The target is a RES domain-containing protein from Balneolaceae.

Target sequence: MEVFRITKSSYSRDLNGEGARRHGGRWNAVGTPMLYTSEHESLAALEVLAHISLASAPDDLALVAIHIPNPGKPRIIRPEQLPDHWRSYPASDELAEMGTQWIQSQDSLLLKVPSVLIPSEWNILINPGHPDFDTIDIREVRPFQFDDRLRN

Starting minibinder sequence: GRREQLATLRRAIEQVRAIRRDPDATEEELLRVLVAARRVAKESGSVEYYARTYSLFYRLNLLGAPVEEIAAEAERVIEEFYPALRAAPQ

Predicted structure:
């Protein structure tokens, strides 16, 4: 199984979920490490675009392809199991509590959650504290730039 | 309440100004300022300032934008946010 994230090139080898631990995210409370990835390269790119303008995009981004040899049985949260406001902006604290409880449970290596941007597609959350975390590896790191036509 | 939210933003303005004057200021110091301002925006229902502070946080924390660039933008955003919050209906 392969999953994708886009980050600064110098951070491309950092899989420990520390950025999410320091400051929280949609699916994790502050203090809980979580690695955010996407099912598709295109979804990973769209997730970046949701948070920045293309004028502010750095020129040193990398696409990181992560190989998961033994994904086990991922936990899946389907849209029907989420509160009606799950796509809200700002993000609901309820989602962060759900993701944090999943991390603490050690239930699975992976949690599949619907993308707020494309709800029929999955973001793949990885528990850095799970016993099987050491089995994942970086398959590829490539330079990434948004196409100039998106700036127009 | 609003009094505490305004006090938090006033402290955030002072902190970001200090960061801008300090050549040794760290990413972590600036991230704490942005998280505090983002929390106020969330609590006060200010979607615009939540989006703007979250974008600065994202660029700094996940995309590694330079501290000095983000600090300058953060100061402008938070200085704009303070009077907007003060003037908002309760």
């Amino acid at each position: 199984m392969e999953v994708f994230r886009i980050t600064k090139s110098s951070y491309s080898r950092d899989l420990n979920g520390e950025g999410a631990r320091r400051h929280g995210g949609r699916w994790n409370a502050v203090g809980t490490p979580m690695l955010y990835t996407s099912e598709h390269e295109s979804l990973a790119a769209l997730e970046v675009l949701a948070h920045i303008s293309l004028a502010s995009a750095p020129d040193d981004l990398a696409l990181v392809a992560i190989h998961i040899p033994n994904p086990g049985k991922p936990r899946i949260i389907r849209p029907e199991q989420l509160p009606d406001h799950w796509r809200s902006y700002p993000a609901s604290d309820e989602l962060a509590e759900m993701g944090t409880q999943w991390i603490q449970s050690q239930d699975s290596l992976l949690l599949k959650v619907p993308s707020v941007l494309i709800p029929s597609e999955w973001n793949i959350l990885i528990n850095p504290g799970h016993p099987d975390f050491d089995t994942i590896d970086i398959r590829e790191v490539r330079p990434f730039q948004f196409d100039d036509r998106l700036r127009n | 309440g609003r009094r505490e939210q305004l006090a938090t933003l006033r402290r955030a303005i002072e902190q970001v100004r200090a960061i801008r004057r300090d050549p040794d200021a760290t990413e972590e110091e600036l991230l704490r300022v942005l998280v505090a301002a983002r929390r106020v925006a969330k609590e006060s229902g200010s979607v615009e300032y939540y989006a703007r502070t979250y974008s600065l946080f994202y660029r700094l924390n996940l995309l590694g934008a330079p501290v000095e660039e983000i600090a300058a933008e953060a100061e402008r955003v938070i200085e704009e946010f303070y009077p907007a919050l003060r003037a908002a209906p309760q």

All structures and binding outcomes described here are computational predictions, and none has been measured.

## Step 1: Y58→I

The substitution Y58→I, in the binder's third helix, is expected to reduce affinity. The tyrosine rests against target V48, H51 and I52, whereas the variant cannot be placed reliably on the target. Isoleucine is hydrophobic too, but probably lacks the reach and flat surface to cover this patch. The starting design remains the current lead.

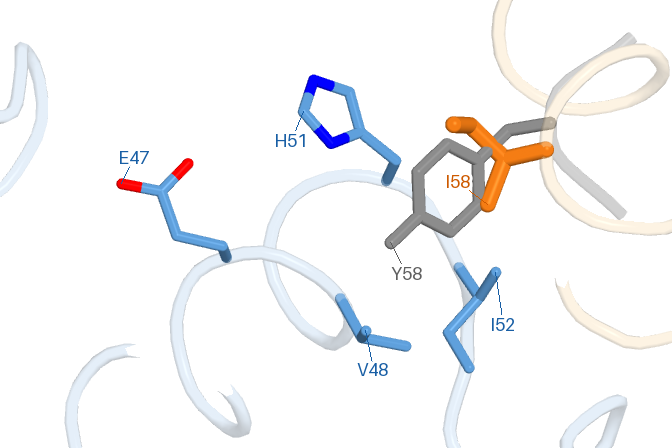
Y58→I near target E47, V48, H51 and I52, with the old side chain in gray, the new one in orange and target residues in blue. Each close-up shows one of several predicted models, with close polar atoms joined by dashes; the discussion ignores those that don't recur across predictions.

## Step 2: S55→I + F57→A

With S55→I + F57→A in helix 3, predicted affinity is essentially unchanged. Isoleucine gives up the serine's hydrogen bond to the backbone of target H51, and alanine only grazes target H23, where phenylalanine packed. Binder R38 and Y54 gain contacts with H23, perhaps offsetting the losses. The pair is not adopted.

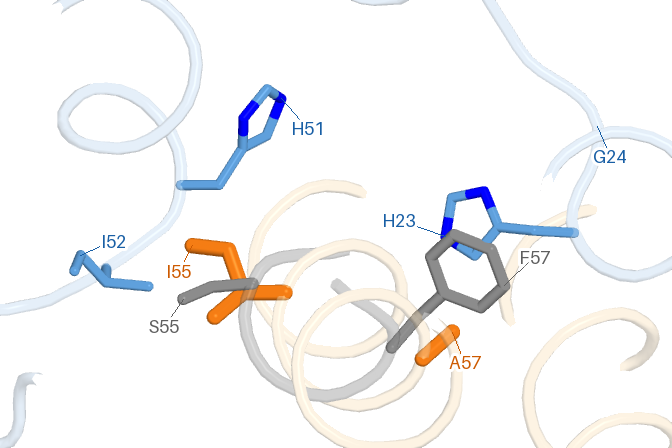
S55→I + F57→A beside target H23, G24, H51 and I52.

## Step 3: N61→Y

Predicted affinity is lower after N61→Y in helix 3. The asparagine lightly brushes target Y11, G19, R22 and H23, and the variant has no dependable binding pose. An aromatic ring may be too large for this space, so N61 stays.

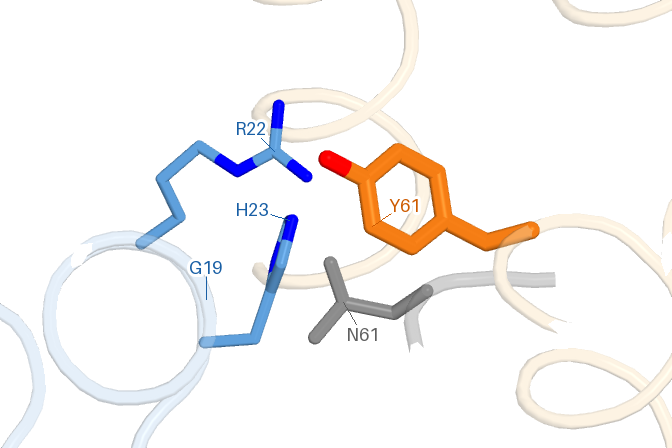
N61→Y overlaid on the lead's pose, with target G19, R22 and H23.

## Step 4: R38→S + K42→M

In helix 2, R38→S + K42→M is expected to reduce affinity. R38 hydrogen-bonds to the backbone of target H23. K42 lies against target P90, bonds to the A91 backbone and forms a salt bridge with D93. The variant's placement is uncertain, but serine is much shorter than arginine, and methionine lacks lysine's charged amine. Either loss could matter, and both substitutions are dropped.

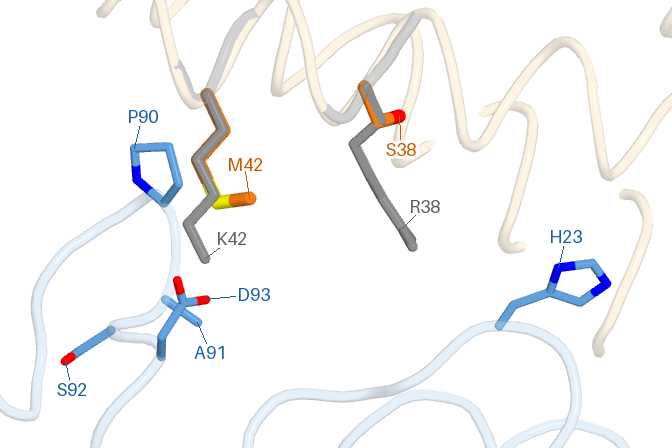
R38→S + K42→M overlaid on the lead's pose, with target H23, P90, A91, S92 and D93.

## Step 5: V47→M + Y58→S

Combining V47→M + Y58→S in helix 3 lowers predicted affinity. V47 only skims target Y89 and P90, while Y58 covers the patch around target H51. No reliable complex emerges. Loss of the ring is a plausible cause given step 1, although the methionine may contribute. The current lead stands.

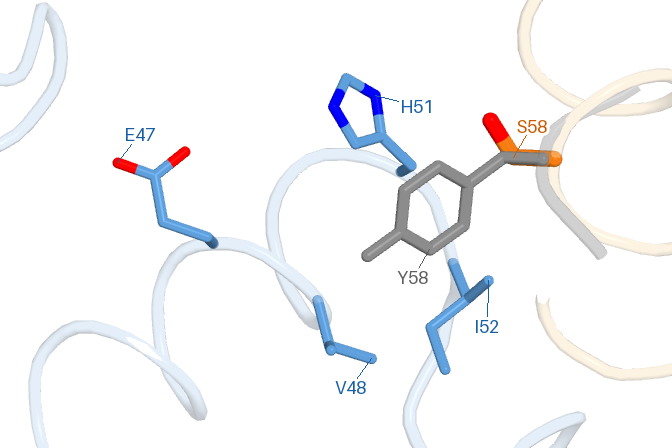
Y58→S with target E47, V48, H51 and I52.

## Step 6: S55→H + Y58→V

The helix 3 pair S55→H + Y58→V also has lower predicted affinity and is set aside. It replaces two partners of target H51, one bonding to its backbone and one packing against it, and leaves the binding geometry unresolved. Valine probably shares isoleucine's shortcomings at position 58, but its effect cannot be separated from the histidine's.

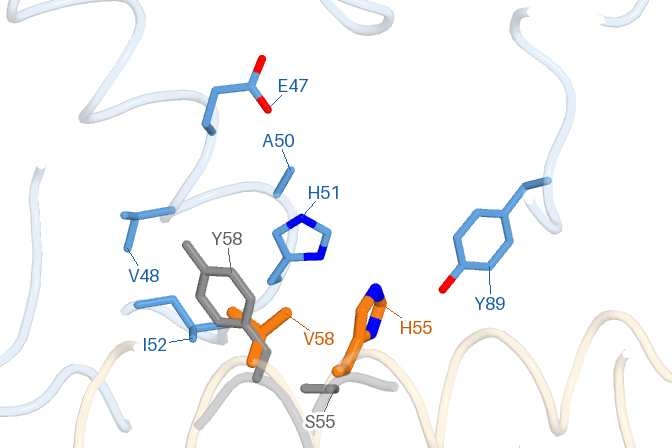
S55→H + Y58→V among target E47, V48, A50, H51, I52 and Y89.

## Step 7: E27→R + L31→Q

Affinity is expected to fall with E27→R + L31→Q in helix 2. E27 lies at the fringe of target Y11 and R22, and L31 leans on target H23. The new contacts cannot be assigned with confidence. Arginine might repel target R22, or glutamine might replace leucine's nonpolar surface poorly. Neither is kept.

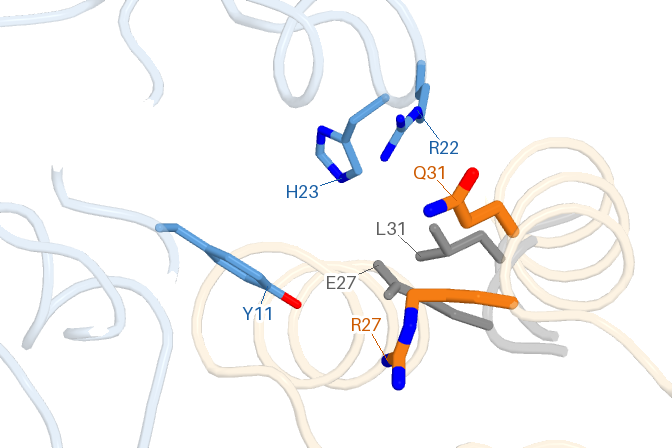
E27→R + L31→Q near target Y11, R22 and H23.

## Step 8: V47→W + Y50→F

Introducing V47→W + Y50→F into helix 3 gives lower predicted affinity. Both original residues face target Y89 and P90, with Y50 making the firmer contact. The variant finds no convincing pose, possibly because tryptophan crowds this target loop or because the tyrosine hydroxyl matters. The current lead is retained.

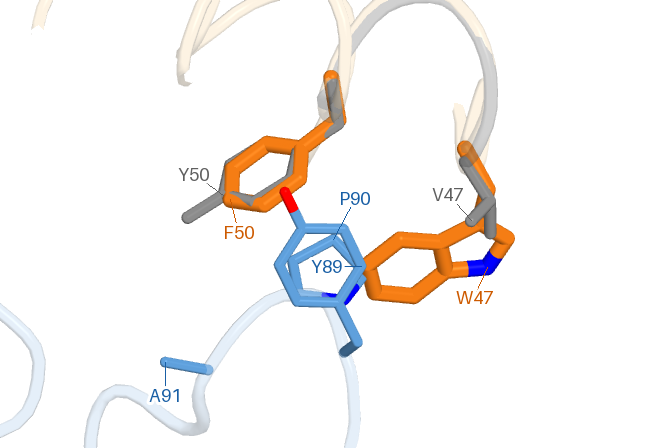
V47→W + Y50→F superimposed on the lead's pose, with target Y89, P90 and A91.

## Step 9: Y50→L

On its own, Y50→L is expected to reduce affinity. Aromatic rings pack well against tyrosine and proline, and leucine may be a poorer match for target Y89 and P90. Its own contacts are too uncertain to describe, and Y50 stays.

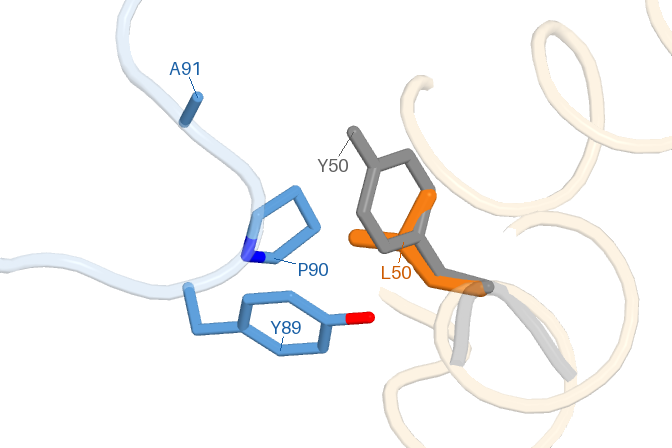
Y50→L superimposed on the lead's pose, with target Y89, P90 and A91.

## Step 10: V40→A + Y50→F

For V40→A + Y50→F, predicted affinity is again lower, and the pair is discarded. V40, in helix 2, has no consistent target contact, and phenylalanine keeps the ring that meets target Y89 and P90, yet the complex is poorly defined. The contacts do not explain this. Y50→F is shared with step 8, but alanine could also disturb the binder's own packing.

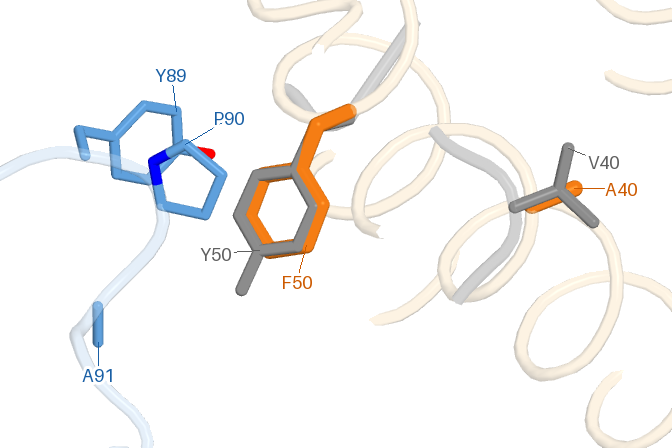
V40→A + Y50→F, shown with target Y89, P90 and A91.

## Step 11: S55→E + F57→A

The helix 3 combination S55→E + F57→A is expected to enhance affinity greatly. In place of serine's bond to the target H51 backbone, glutamate packs against target I52 and hydrogen-bonds to S56 and the backbone of S53. A57 makes only glancing contact with target H23, which gains contacts from binder R38 and Y54 while losing those from L31 and V35.

The step 2 variant differs only in having isoleucine at position 55, so the advantage over it belongs to glutamate, probably because its carboxylate reaches additional hydrogen-bond donors. Both substitutions enter the current lead.

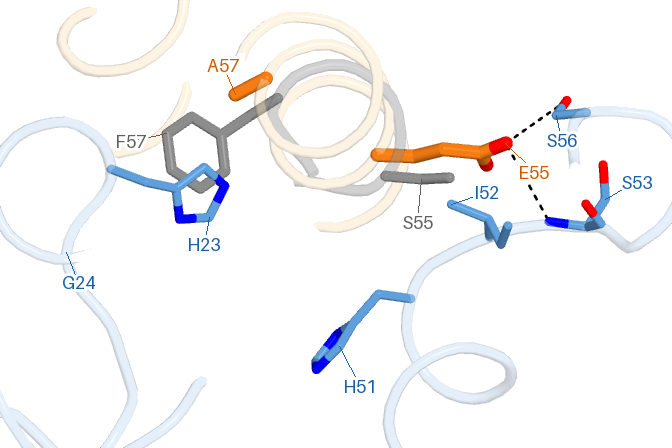
S55→E + F57→A with target H23, G24, H51, I52, S53 and S56.

## Step 12: R38→T + R39→H

Predicted affinity is far lower with R38→T + R39→H in helix 2. In the current lead, R38 bonds to both the backbone and side chain of target H23, and R39 forms a salt bridge with target D93. The variant cannot be positioned reliably. Its shorter, largely uncharged residues probably fail to maintain these links, though their individual effects are unknown. Both arginines stay.

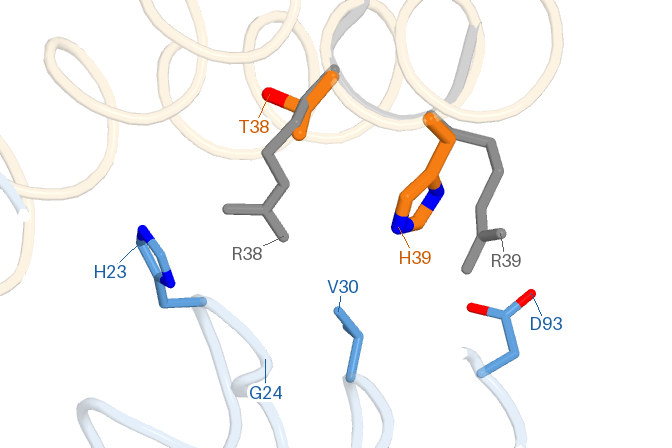
R38→T + R39→H overlaid on the lead's pose, with target H23, G24, V30 and D93.

## Step 13: R38→E + Y54→M

Spanning helices 2 and 3, R38→E + Y54→M leaves predicted affinity about level. Glutamate keeps a hydrogen bond to the side chain of target H23 but loses the one to its backbone. Methionine covers target H23 and H51 as tyrosine did, and binder V35 regains contact with H23. A long polar side chain may therefore matter more at position 38 than positive charge. The current lead is unchanged.

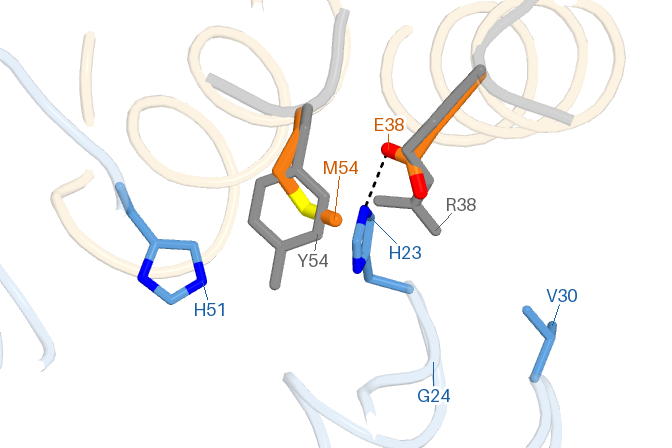
R38→E + Y54→M near target H23, G24, V30 and H51.

## Step 14: E27→I + L31→T

With E27→I + L31→T in helix 2, predicted affinity is higher. Isoleucine packs against target R22, which glutamate scarcely reached, and threonine preserves leucine's contact with it. Binder E28 gains a salt bridge with target R21, and V35 meets target V30, although binder N61 loses a bond to the target G19 backbone. Compact, branched residues may suit the aliphatic stem of R22 better than the long polar pair of step 7. Both are carried forward, with their separate contributions unresolved.

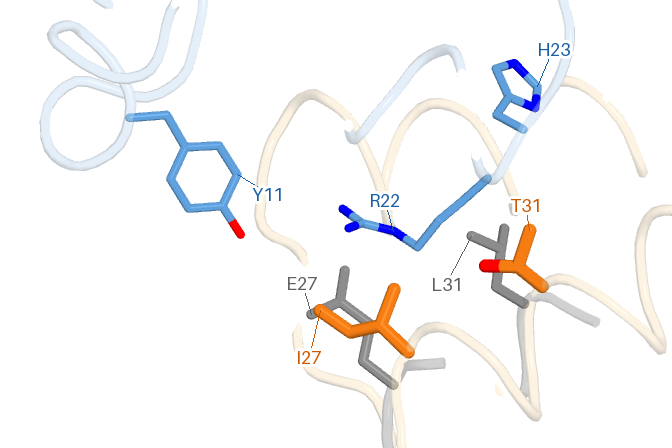
E27→I + L31→T beside target Y11, R22 and H23.

## Step 15: E55→F

The helix 3 substitution E55→F is expected to reduce affinity sharply. Phenylalanine cannot reproduce glutamate's hydrogen bonds to target S53 and S56, and no trustworthy pose results. Lost polar contacts and added bulk are both plausible causes. E55 is retained.

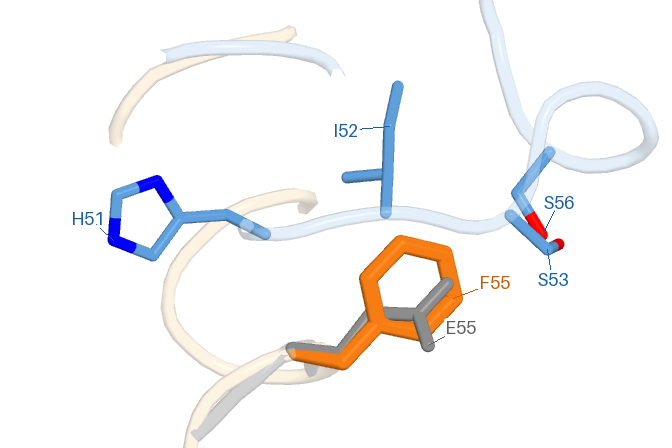
E55→F superimposed on the lead's pose, with target H51, I52, S53 and S56.

## Step 16: L62→E

At the end of helix 3, L62→E raises predicted affinity. Glutamate keeps leucine's main-chain hydrogen bond to target T7 and its packing against G19. It adds a salt bridge with target R5, a bond to the A20 backbone, and both packing and a hydrogen bond with H23, whose side chain loses its bond to binder R38. The carboxylate appears to satisfy polar groups that leucine cannot, and it joins the current lead.

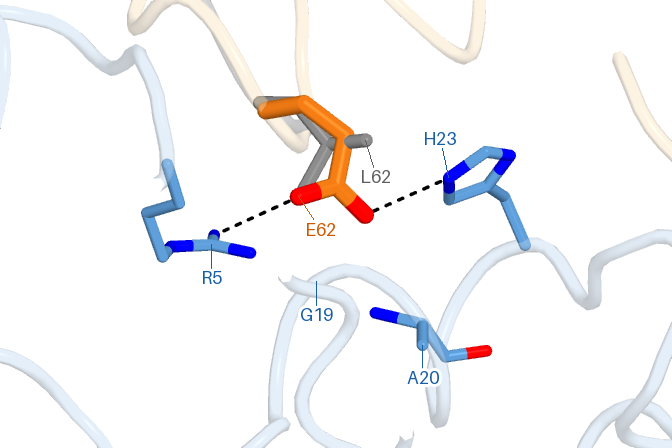
L62→E with target R5, G19, A20 and H23.

## The resulting design

The best-ranked variant carries E27→I + L31→T + S55→E + F57→A + L62→E, and its predicted affinity is far higher than that of the starting design.

Final sequence: GRREQLATLRRAIEQVRAIRRDPDATIEELTRVLVAARRVAKESGSVEYYARTYELAYRLNELGAPVEEIAAEAERVIEEFYPALRAAPQ

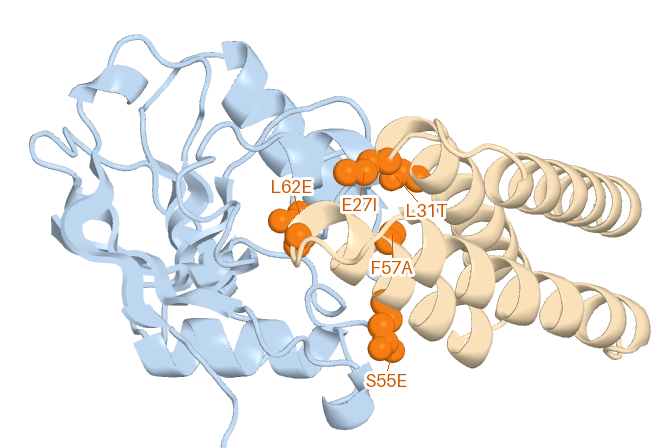
The final complex, with the target in pale blue, the binder in pale orange and side chains that differ from the start as orange spheres.

The predictions favor glutamate at binder positions 55 and 62, the first reaching target S53 and S56 and the second R5, A20 and H23. They also favor tyrosine at 50, against target Y89 and P90, and at 58, against H51 and I52. On helix 2, the preferred arrangement pairs I27 with T31 beside target R22, keeps a long hydrogen-bonding residue at 38, and retains basic residues at 39 and 42 near target D93, though this evidence comes from paired substitutions.

Alanine at 57 and methionine at 54 appear tolerable in the combinations tried. The models argue against smaller, nonaromatic residues at 50 or 58, bulky rings at 55 or 61, and removing the long polar side chain at 38 together with a neighboring positive charge.